# Side-chain variants of a nanobody against a cyclophilin-like protein

The target was a cyclophilin-like domain-containing protein from Pseudomonadota.

Target sequence: MKIRLTLGEQVIFASLEDTPSGRDFLSLLPMTLMLEDYNTTEKICDLPRHLSSDKAPKGYAPSAGDITYYAPWGNIAIFYRNFEYSSGLIKLGQIEDNLEGLALTGRIKMQVEAL

Starting nanobody, numbered sequentially along the chain: EVQLVESGGGLVQPGGSLRLSCAASGRTSNIVAMAWYRQAPGKGRELVAGIFSDGHTNYADSVKGRFTISRDNAKNTLYLQMNSLRPEDTAVYYCVAKVLTGADLRTLTIEIERYWGQGTLVTVSS

Predicted starting complex, target first:
Amino acid sequence: MKIRLTLGEQVIFASLEDTPSGRDFLSLLPMTLMLEDYNTTEKICDLPRHLSSDKAPKGYAPSAGDITYYAPWGNIAIFYRNFEYSSGLIKLGQIEDNLEGLALTGRIKMQVEAL
Amino acid sequence: EVQLVESGGGLVQPGGSLRLSCAASGRTSNIVAMAWYRQAPGKGRELVAGIFSDGHTNYADSVKGRFTISRDNAKNTLYLQMNSLRPEDTAVYYCVAKVLTGADLRTLTIEIERYWGQGTLVTVSS
Repeated sequence: MKIRLTLGEQVIFASLEDTPSGRDFLSLLPMTLMLEDYNTTEKICDLPRHLSSDKAPKGYAPSAGDITYYAPWGNIAIFYRNFEYSSGLIKLGQIEDNLEGLALTGRIKMQVEAL
Repeated sequence: EVQLVESGGGLVQPGGSLRLSCAASGRTSNIVAMAWYRQAPGKGRELVAGIFSDGHTNYADSVKGRFTISRDNAKNTLYLQMNSLRPEDTAVYYCVAKVLTGADLRTLTIEIERYWGQGTLVTVSS
């Protein structure tokens, strides 16, 4: 399931996994996310509701480019560096393009659209 | 805007109990969830427990069965009852709120902001 991410003038592409969590995230699109820095490894944005965690693994260790959902709090986390195992973290998809725009310091606005 | 003030931290022996409080003030009607996070020395912040506007709660595995989160909506106060405390529970505990700050259907924008308190120290030591 393909999506488009727009950060100012930069457009990057990603894919969502065909899972209950991935489909639930897809159902919220299109949307604009206000991303903030967290841990110097990821950008985060809280969601107004929780996504389905049905059949999700207990957790995993994210890789750079992963689009993830932290189920215990209900936030999106997009990694631009690898990070250690995190309980409650669910992979939603993977960015298929350059991560440079996500690694910029500060808040960034990102439009997310289904293709 | 929302202001969060924690209290109830202190020094306690292993096996002891503490109750943390977090008073919320300001635009509290827009709070959609509240939580306790903690930060041990040399570590990142971690979620301890959360409570959402629909009443559903979450707990970190390390505290499940020992800690209870609750909220008094009339007083705009979040609580964390901590029982059977262990040395590894030593941390600064932060109150956190998820606040809806804006929604614009014309631009498909929903703004959620995370607000943090100043923290309260819990030390579990003999």

Structures and outcomes were computed rather than measured, with each swap judged by how a structure prediction model rated the interface.

(1) The swap Ala33Ile, in the binder's CDR1, strengthened the modelled interaction. Alanine had made no consistent contact, whereas isoleucine reached target Trp73, probably because its longer hydrocarbon side chain could cover part of the indole ring. Binder Lys98 also gained a salt bridge to target Asp46, and binder Leu108 a contact with target Met31. This variant became the parent sequence.

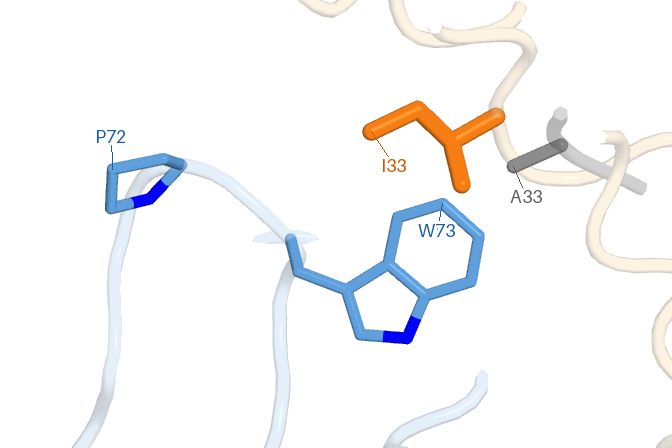
Ala33Ile beside target Pro72 and Trp73, with the old side chain in gray, the new one in orange and target residues in blue. Here and below, any dashes link polar atoms that lie close in one sampled model; a bond that most other predictions lack is treated as absent in the text.

(2) Leu108Thr, in CDR3, scored far below the parent sequence and was discarded. Leucine had rested against target Pro30 and Met31 while its backbone hydrogen-bonded to that of target Thr32. With threonine, the model could not place the binder reliably, which suggested that a shorter, more polar side chain suited this nonpolar patch poorly.

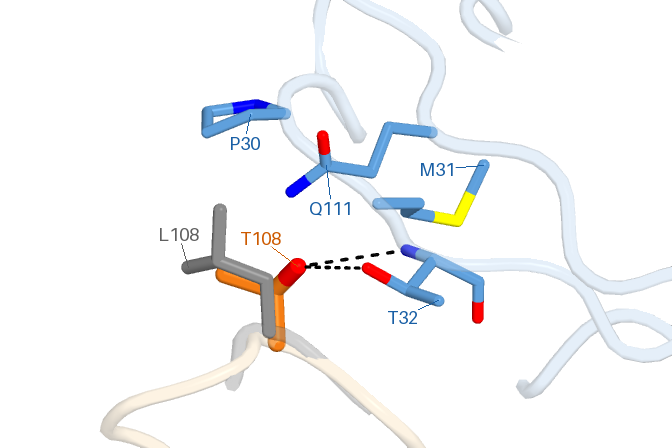
Leu108Thr with target Pro30, Met31, Thr32 and Gln111.

(3) Arg114Val, also in CDR3, was predicted to be strongly deleterious, and arginine was retained. It had formed a salt bridge with target Asp46 and lain against target Trp73. Valine offered neither the charge nor the reach, which may explain why no dependable complex emerged.

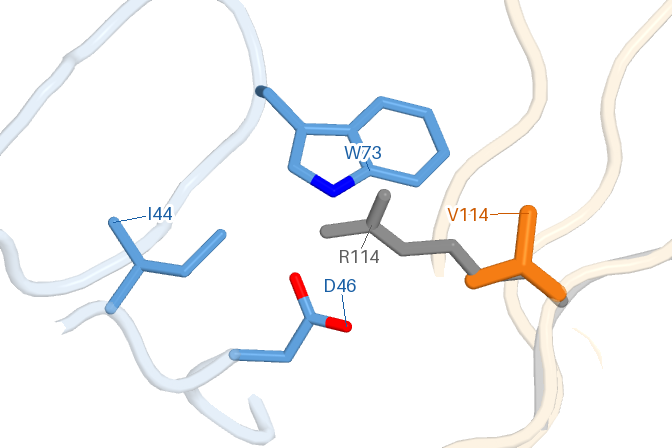
Arg114Val superposed on the parent complex, with target Ile44, Asp46 and Trp73.

(4) With Ala35Ser in CDR1, the nanobody was much less likely to bind, by the model, and the swap was dropped. The alanine methyl group had touched target Trp73, but the variant's position on the target was uncertain. Serine added only a hydroxyl, so the likely cost was burying a polar group beside the ring without a hydrogen-bond partner.

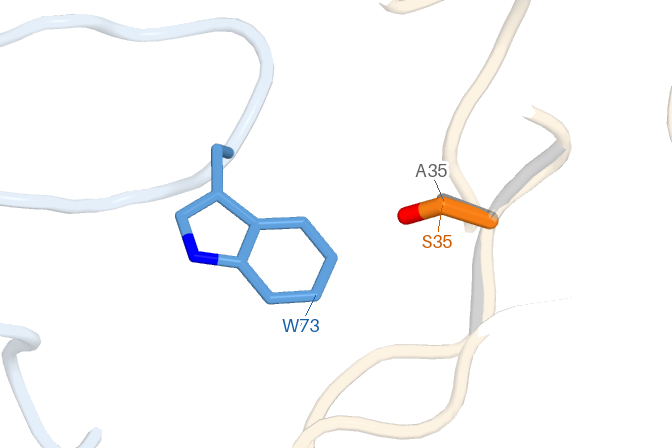
Ala35Ser superposed on the parent complex, with target Trp73.

(5) Val96Thr, in CDR3, weakened the modelled interaction and was not kept. Threonine, similar in shape to valine, still met target Trp73. However, binder Asp61 lost its salt bridge to target Lys58, and binder Lys98 lost its hydrogen bonds to the backbone of target Leu47 and Gly74. Replacing a methyl with a hydroxyl here appeared to unsettle the wider interface.

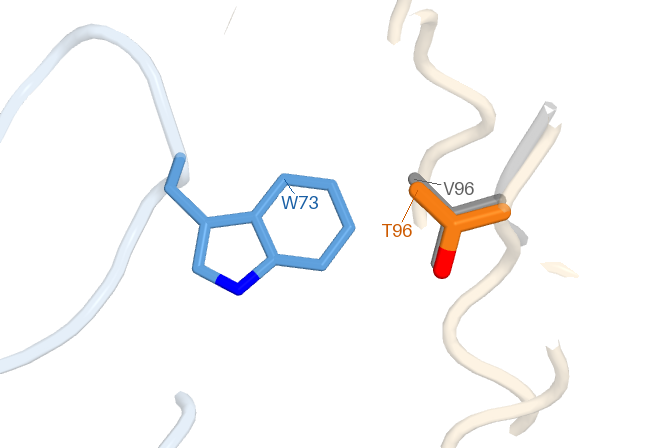
Val96Thr next to target Trp73.

(6) Asn58His, in CDR2, was predicted to be beneficial and was carried forward. Asparagine had hydrogen-bonded to the backbone of target Ala71 and touched target Pro72. Histidine preserved both interactions and also packed against Ala71, plausibly because its ring combined hydrogen bonding with a broader flat surface.

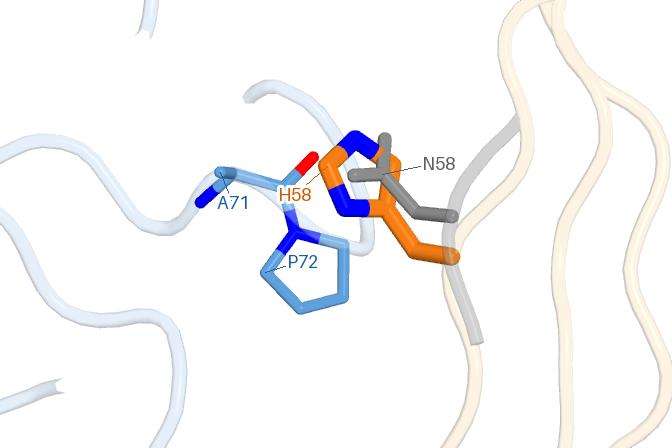
Asn58His with target Ala71 and Pro72.

(7) The CDR3 swap Ile110Arg scored far below the new parent sequence and was rejected. Isoleucine had made a nonpolar contact with target Pro48, whereas the arginine variant had no well-defined binding mode. A long, charged side chain was probably difficult to accommodate against this hydrophobic surface.

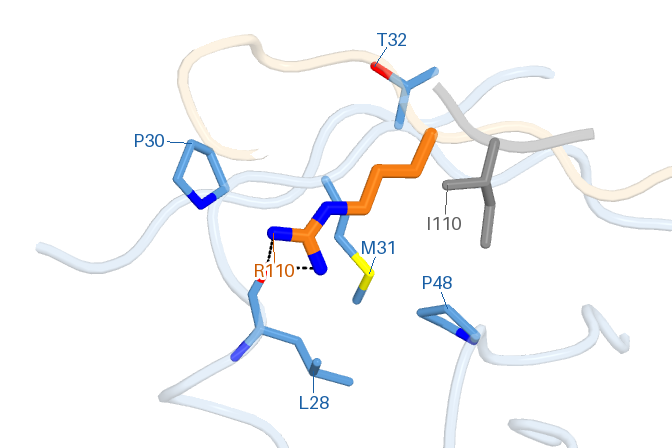
Ile110Arg with target Leu28, Pro30, Met31, Thr32 and Pro48.

(8) Arg114Asp made the modelled interaction much weaker, so arginine stayed. No reliable complex was obtained. The swap removed the side chain that had contacted target Asp46 and Trp73, and would have put a negative charge near Asp46. Together with the valine result, this pointed to a need for a long, positively charged residue.

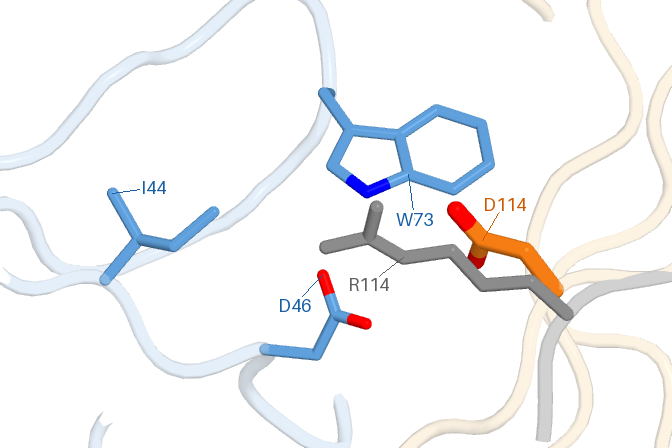
Arg114Asp overlaid on the parent complex, with target Ile44, Asp46 and Trp73.

(9) Leu108Thr, now in the parent sequence carrying His58, was again predicted to be strongly deleterious and was discarded. This time the model did place the binder. Threonine kept the contacts with target Pro30 and Met31 and the backbone pairing with target Thr32, and it added hydrogen bonds to Thr32, while binder Asp54 lost contact with target His50. The new bonds apparently did not compensate for giving up leucine's larger nonpolar surface.

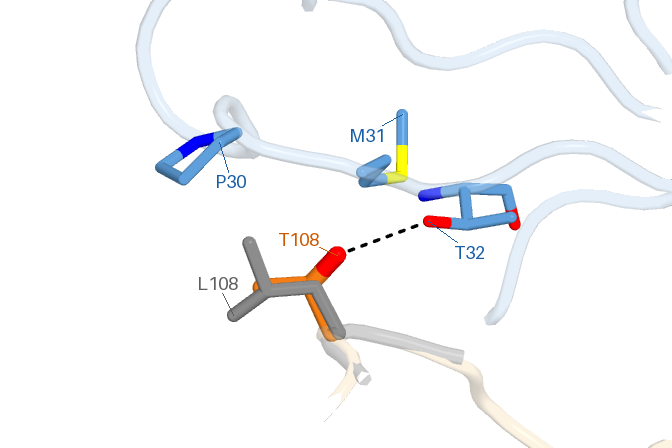
Leu108Thr with target Pro30, Met31 and Thr32.

(10) Ile112Val, in CDR3, was predicted to be roughly neutral, leaving the parent sequence unchanged. Isoleucine had touched target Asp46 and Leu47, whereas valine, one carbon smaller, reached only Asp46. The Leu47 contact therefore seemed to contribute little.

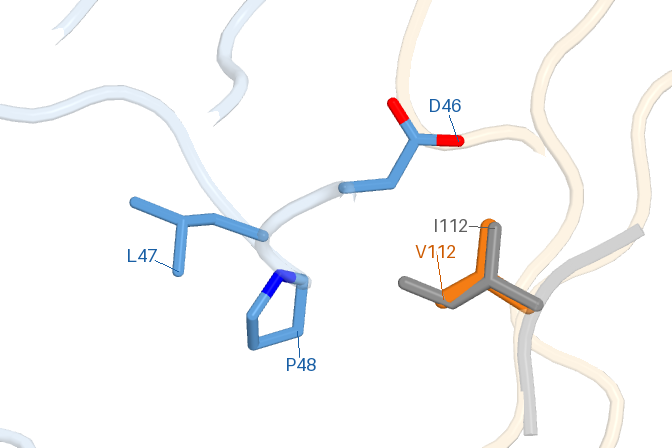
Ile112Val beside target Asp46, Leu47 and Pro48.

(11) The Val96Met variant was far less likely to bind, by the model, and was set aside. Valine had sat against target Trp73, but methionine gave no convincing arrangement of the two proteins. Since both residues are nonpolar, the difficulty probably lay in methionine's greater length and different shape.

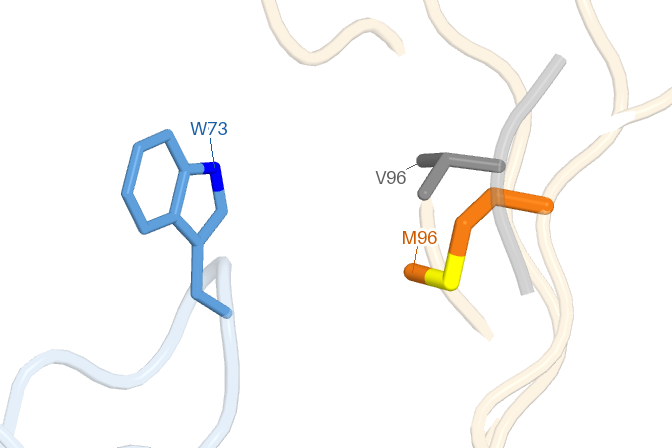
Val96Met with target Trp73.

(12) Val96Trp scored far below the parent sequence and was not adopted. The model could not settle on a complex, perhaps because an indole ring did not fit where valine had met target Trp73. With threonine and methionine also disfavored, the position appeared to need a side chain both compact and nonpolar.

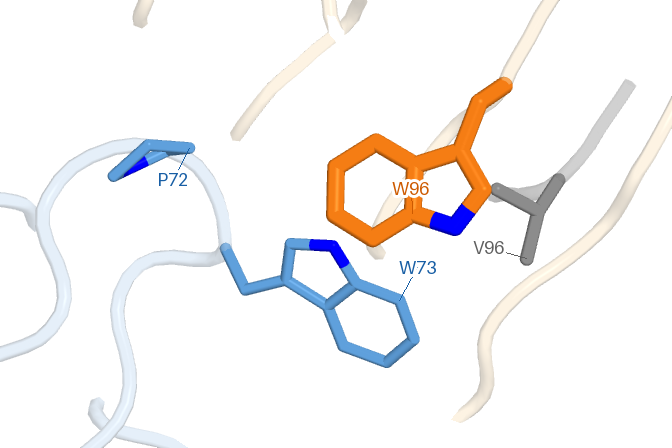
Val96Trp with target Pro72 and Trp73.

(13) Lys98Leu, in CDR3, greatly weakened the modelled interaction, and lysine was kept. It had packed against target Asp46 and Trp73, formed a salt bridge with Asp46, and hydrogen-bonded to the backbone of target Leu47, Trp73 and Gly74. Leucine could supply none of these polar interactions, a likely reason the variant could not be placed with confidence.

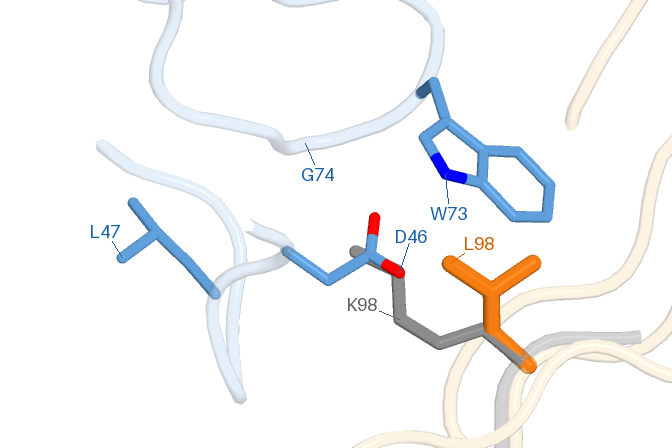
Lys98Leu superposed on the parent complex, with target Asp46, Leu47, Trp73 and Gly74.

(14) Ile33Val, in CDR1, was predicted to be strongly deleterious and was dropped. Valine still touched target Trp73, but binder Val32 lost its contact with target Pro48, and binder Lys98 its salt bridge to target Asp46. That bridge had also been absent with alanine at position 33, suggesting that isoleucine's bulk helped seat the neighboring residues.

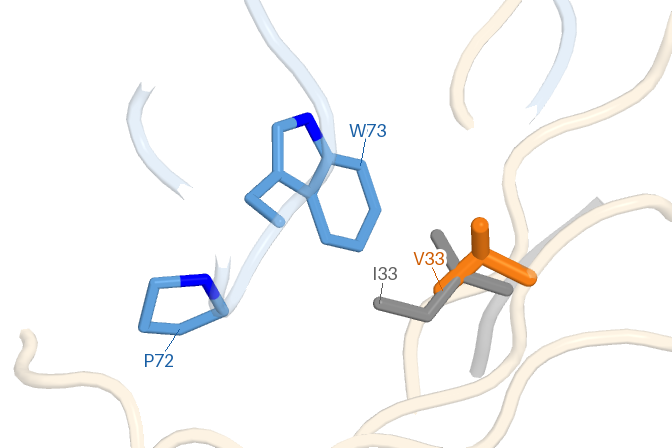
Ile33Val beside target Pro72 and Trp73.

(15) His56Leu, in CDR2, made the modelled interaction much stronger and entered the parent sequence. Both side chains lay against target His50, and binder His58 lost its hydrogen bond to the backbone of target Ala71, so the contacts did not explain the gain. One possibility was that leucine was less costly to bury than a polar histidine.

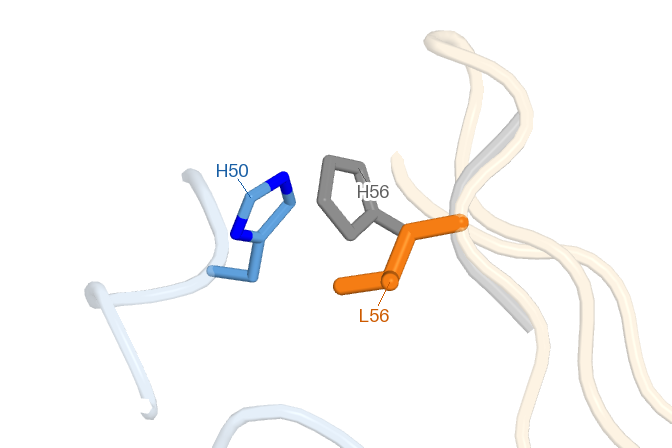
His56Leu next to target His50.

(16) Val96Trp, repeated with Leu56 in place, again left the nanobody far less likely to bind, by the model. There was no trustworthy complex, and valine was retained against target Trp73. The change in CDR2 evidently did not offset the presumed crowding at this position.

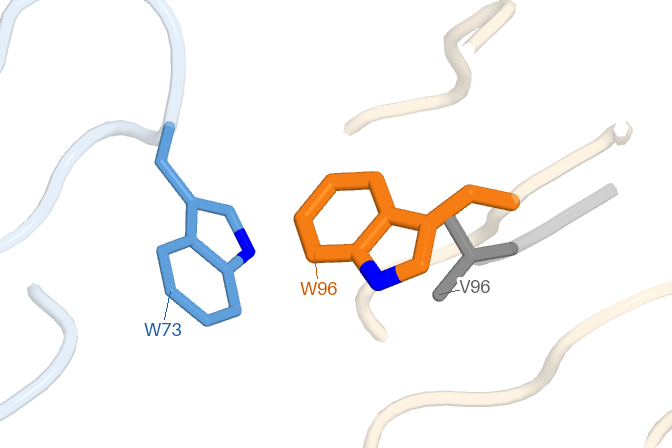
Val96Trp beside target Trp73.

(17) The CDR3 swaps Leu108Tyr, Ile110Tyr and Ile112Leu together scored above the parent sequence, and all were kept. Binder Tyr108 preserved the contacts with target Pro30 and Met31 and the backbone bond to target Thr32. Binder Tyr110 stayed against target Pro48 and additionally reached Met31, while binder Leu112 touched target Asp46, Leu47 and Pro48, as isoleucine had in this parent. The aromatic rings may have covered the proline and methionine surface more fully, but no single swap could be credited.

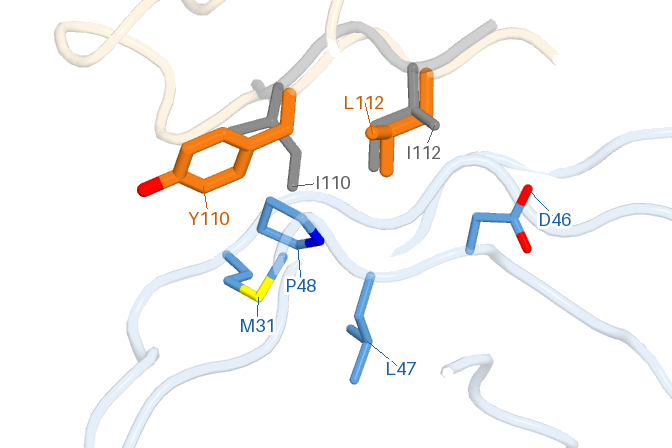
Ile112Leu and Ile110Tyr with target Met31, Asp46, Leu47 and Pro48.

Variant 17 was the best design overall and scored far above the starting nanobody in the model, with a confidently predicted interface. It carried Ala33Ile, His56Leu, Asn58His, Leu108Tyr, Ile110Tyr and Ile112Leu.

Final sequence: EVQLVESGGGLVQPGGSLRLSCAASGRTSNIVIMAWYRQAPGKGRELVAGIFSDGLTHYADSVKGRFTISRDNAKNTLYLQMNSLRPEDTAVYYCVAKVLTGADLRTYTYELERYWGQGTLVTVSS

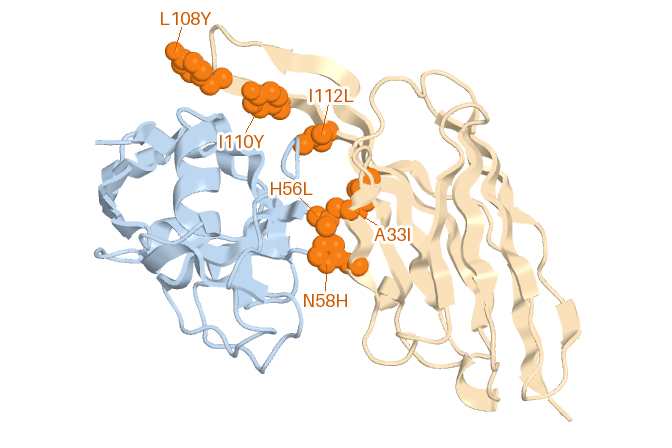
The whole final complex, with the target in pale blue, the binder in pale orange and side chains that differ from the start as orange spheres.

Overall, the predictions favored a closely fitted nonpolar enclosure for target Trp73, with isoleucine at binder position 33, alanine at 35 and valine at 96. Binder Tyr37 and Phe52 also touched this tryptophan but were never varied. Alongside them, the model preferred long, positively charged side chains, with binder Lys98 and Arg114 pairing with target Asp46 and the lysine also bonding to the target backbone.

In CDR2, it favored leucine at 56 against target His50 and histidine at 58 against target Ala71 and Pro72. In CDR3, sizeable hydrophobic or aromatic residues at 108 and 110 suited target Pro30, Met31 and Pro48, while position 112 tolerated modest aliphatic changes. The binder swaps to avoid, by these predictions, were a hydroxyl at 35 or 96, extra bulk at 96, a smaller residue at 33, threonine at 108, arginine at 110, and loss of the positive charge at 98 or 114.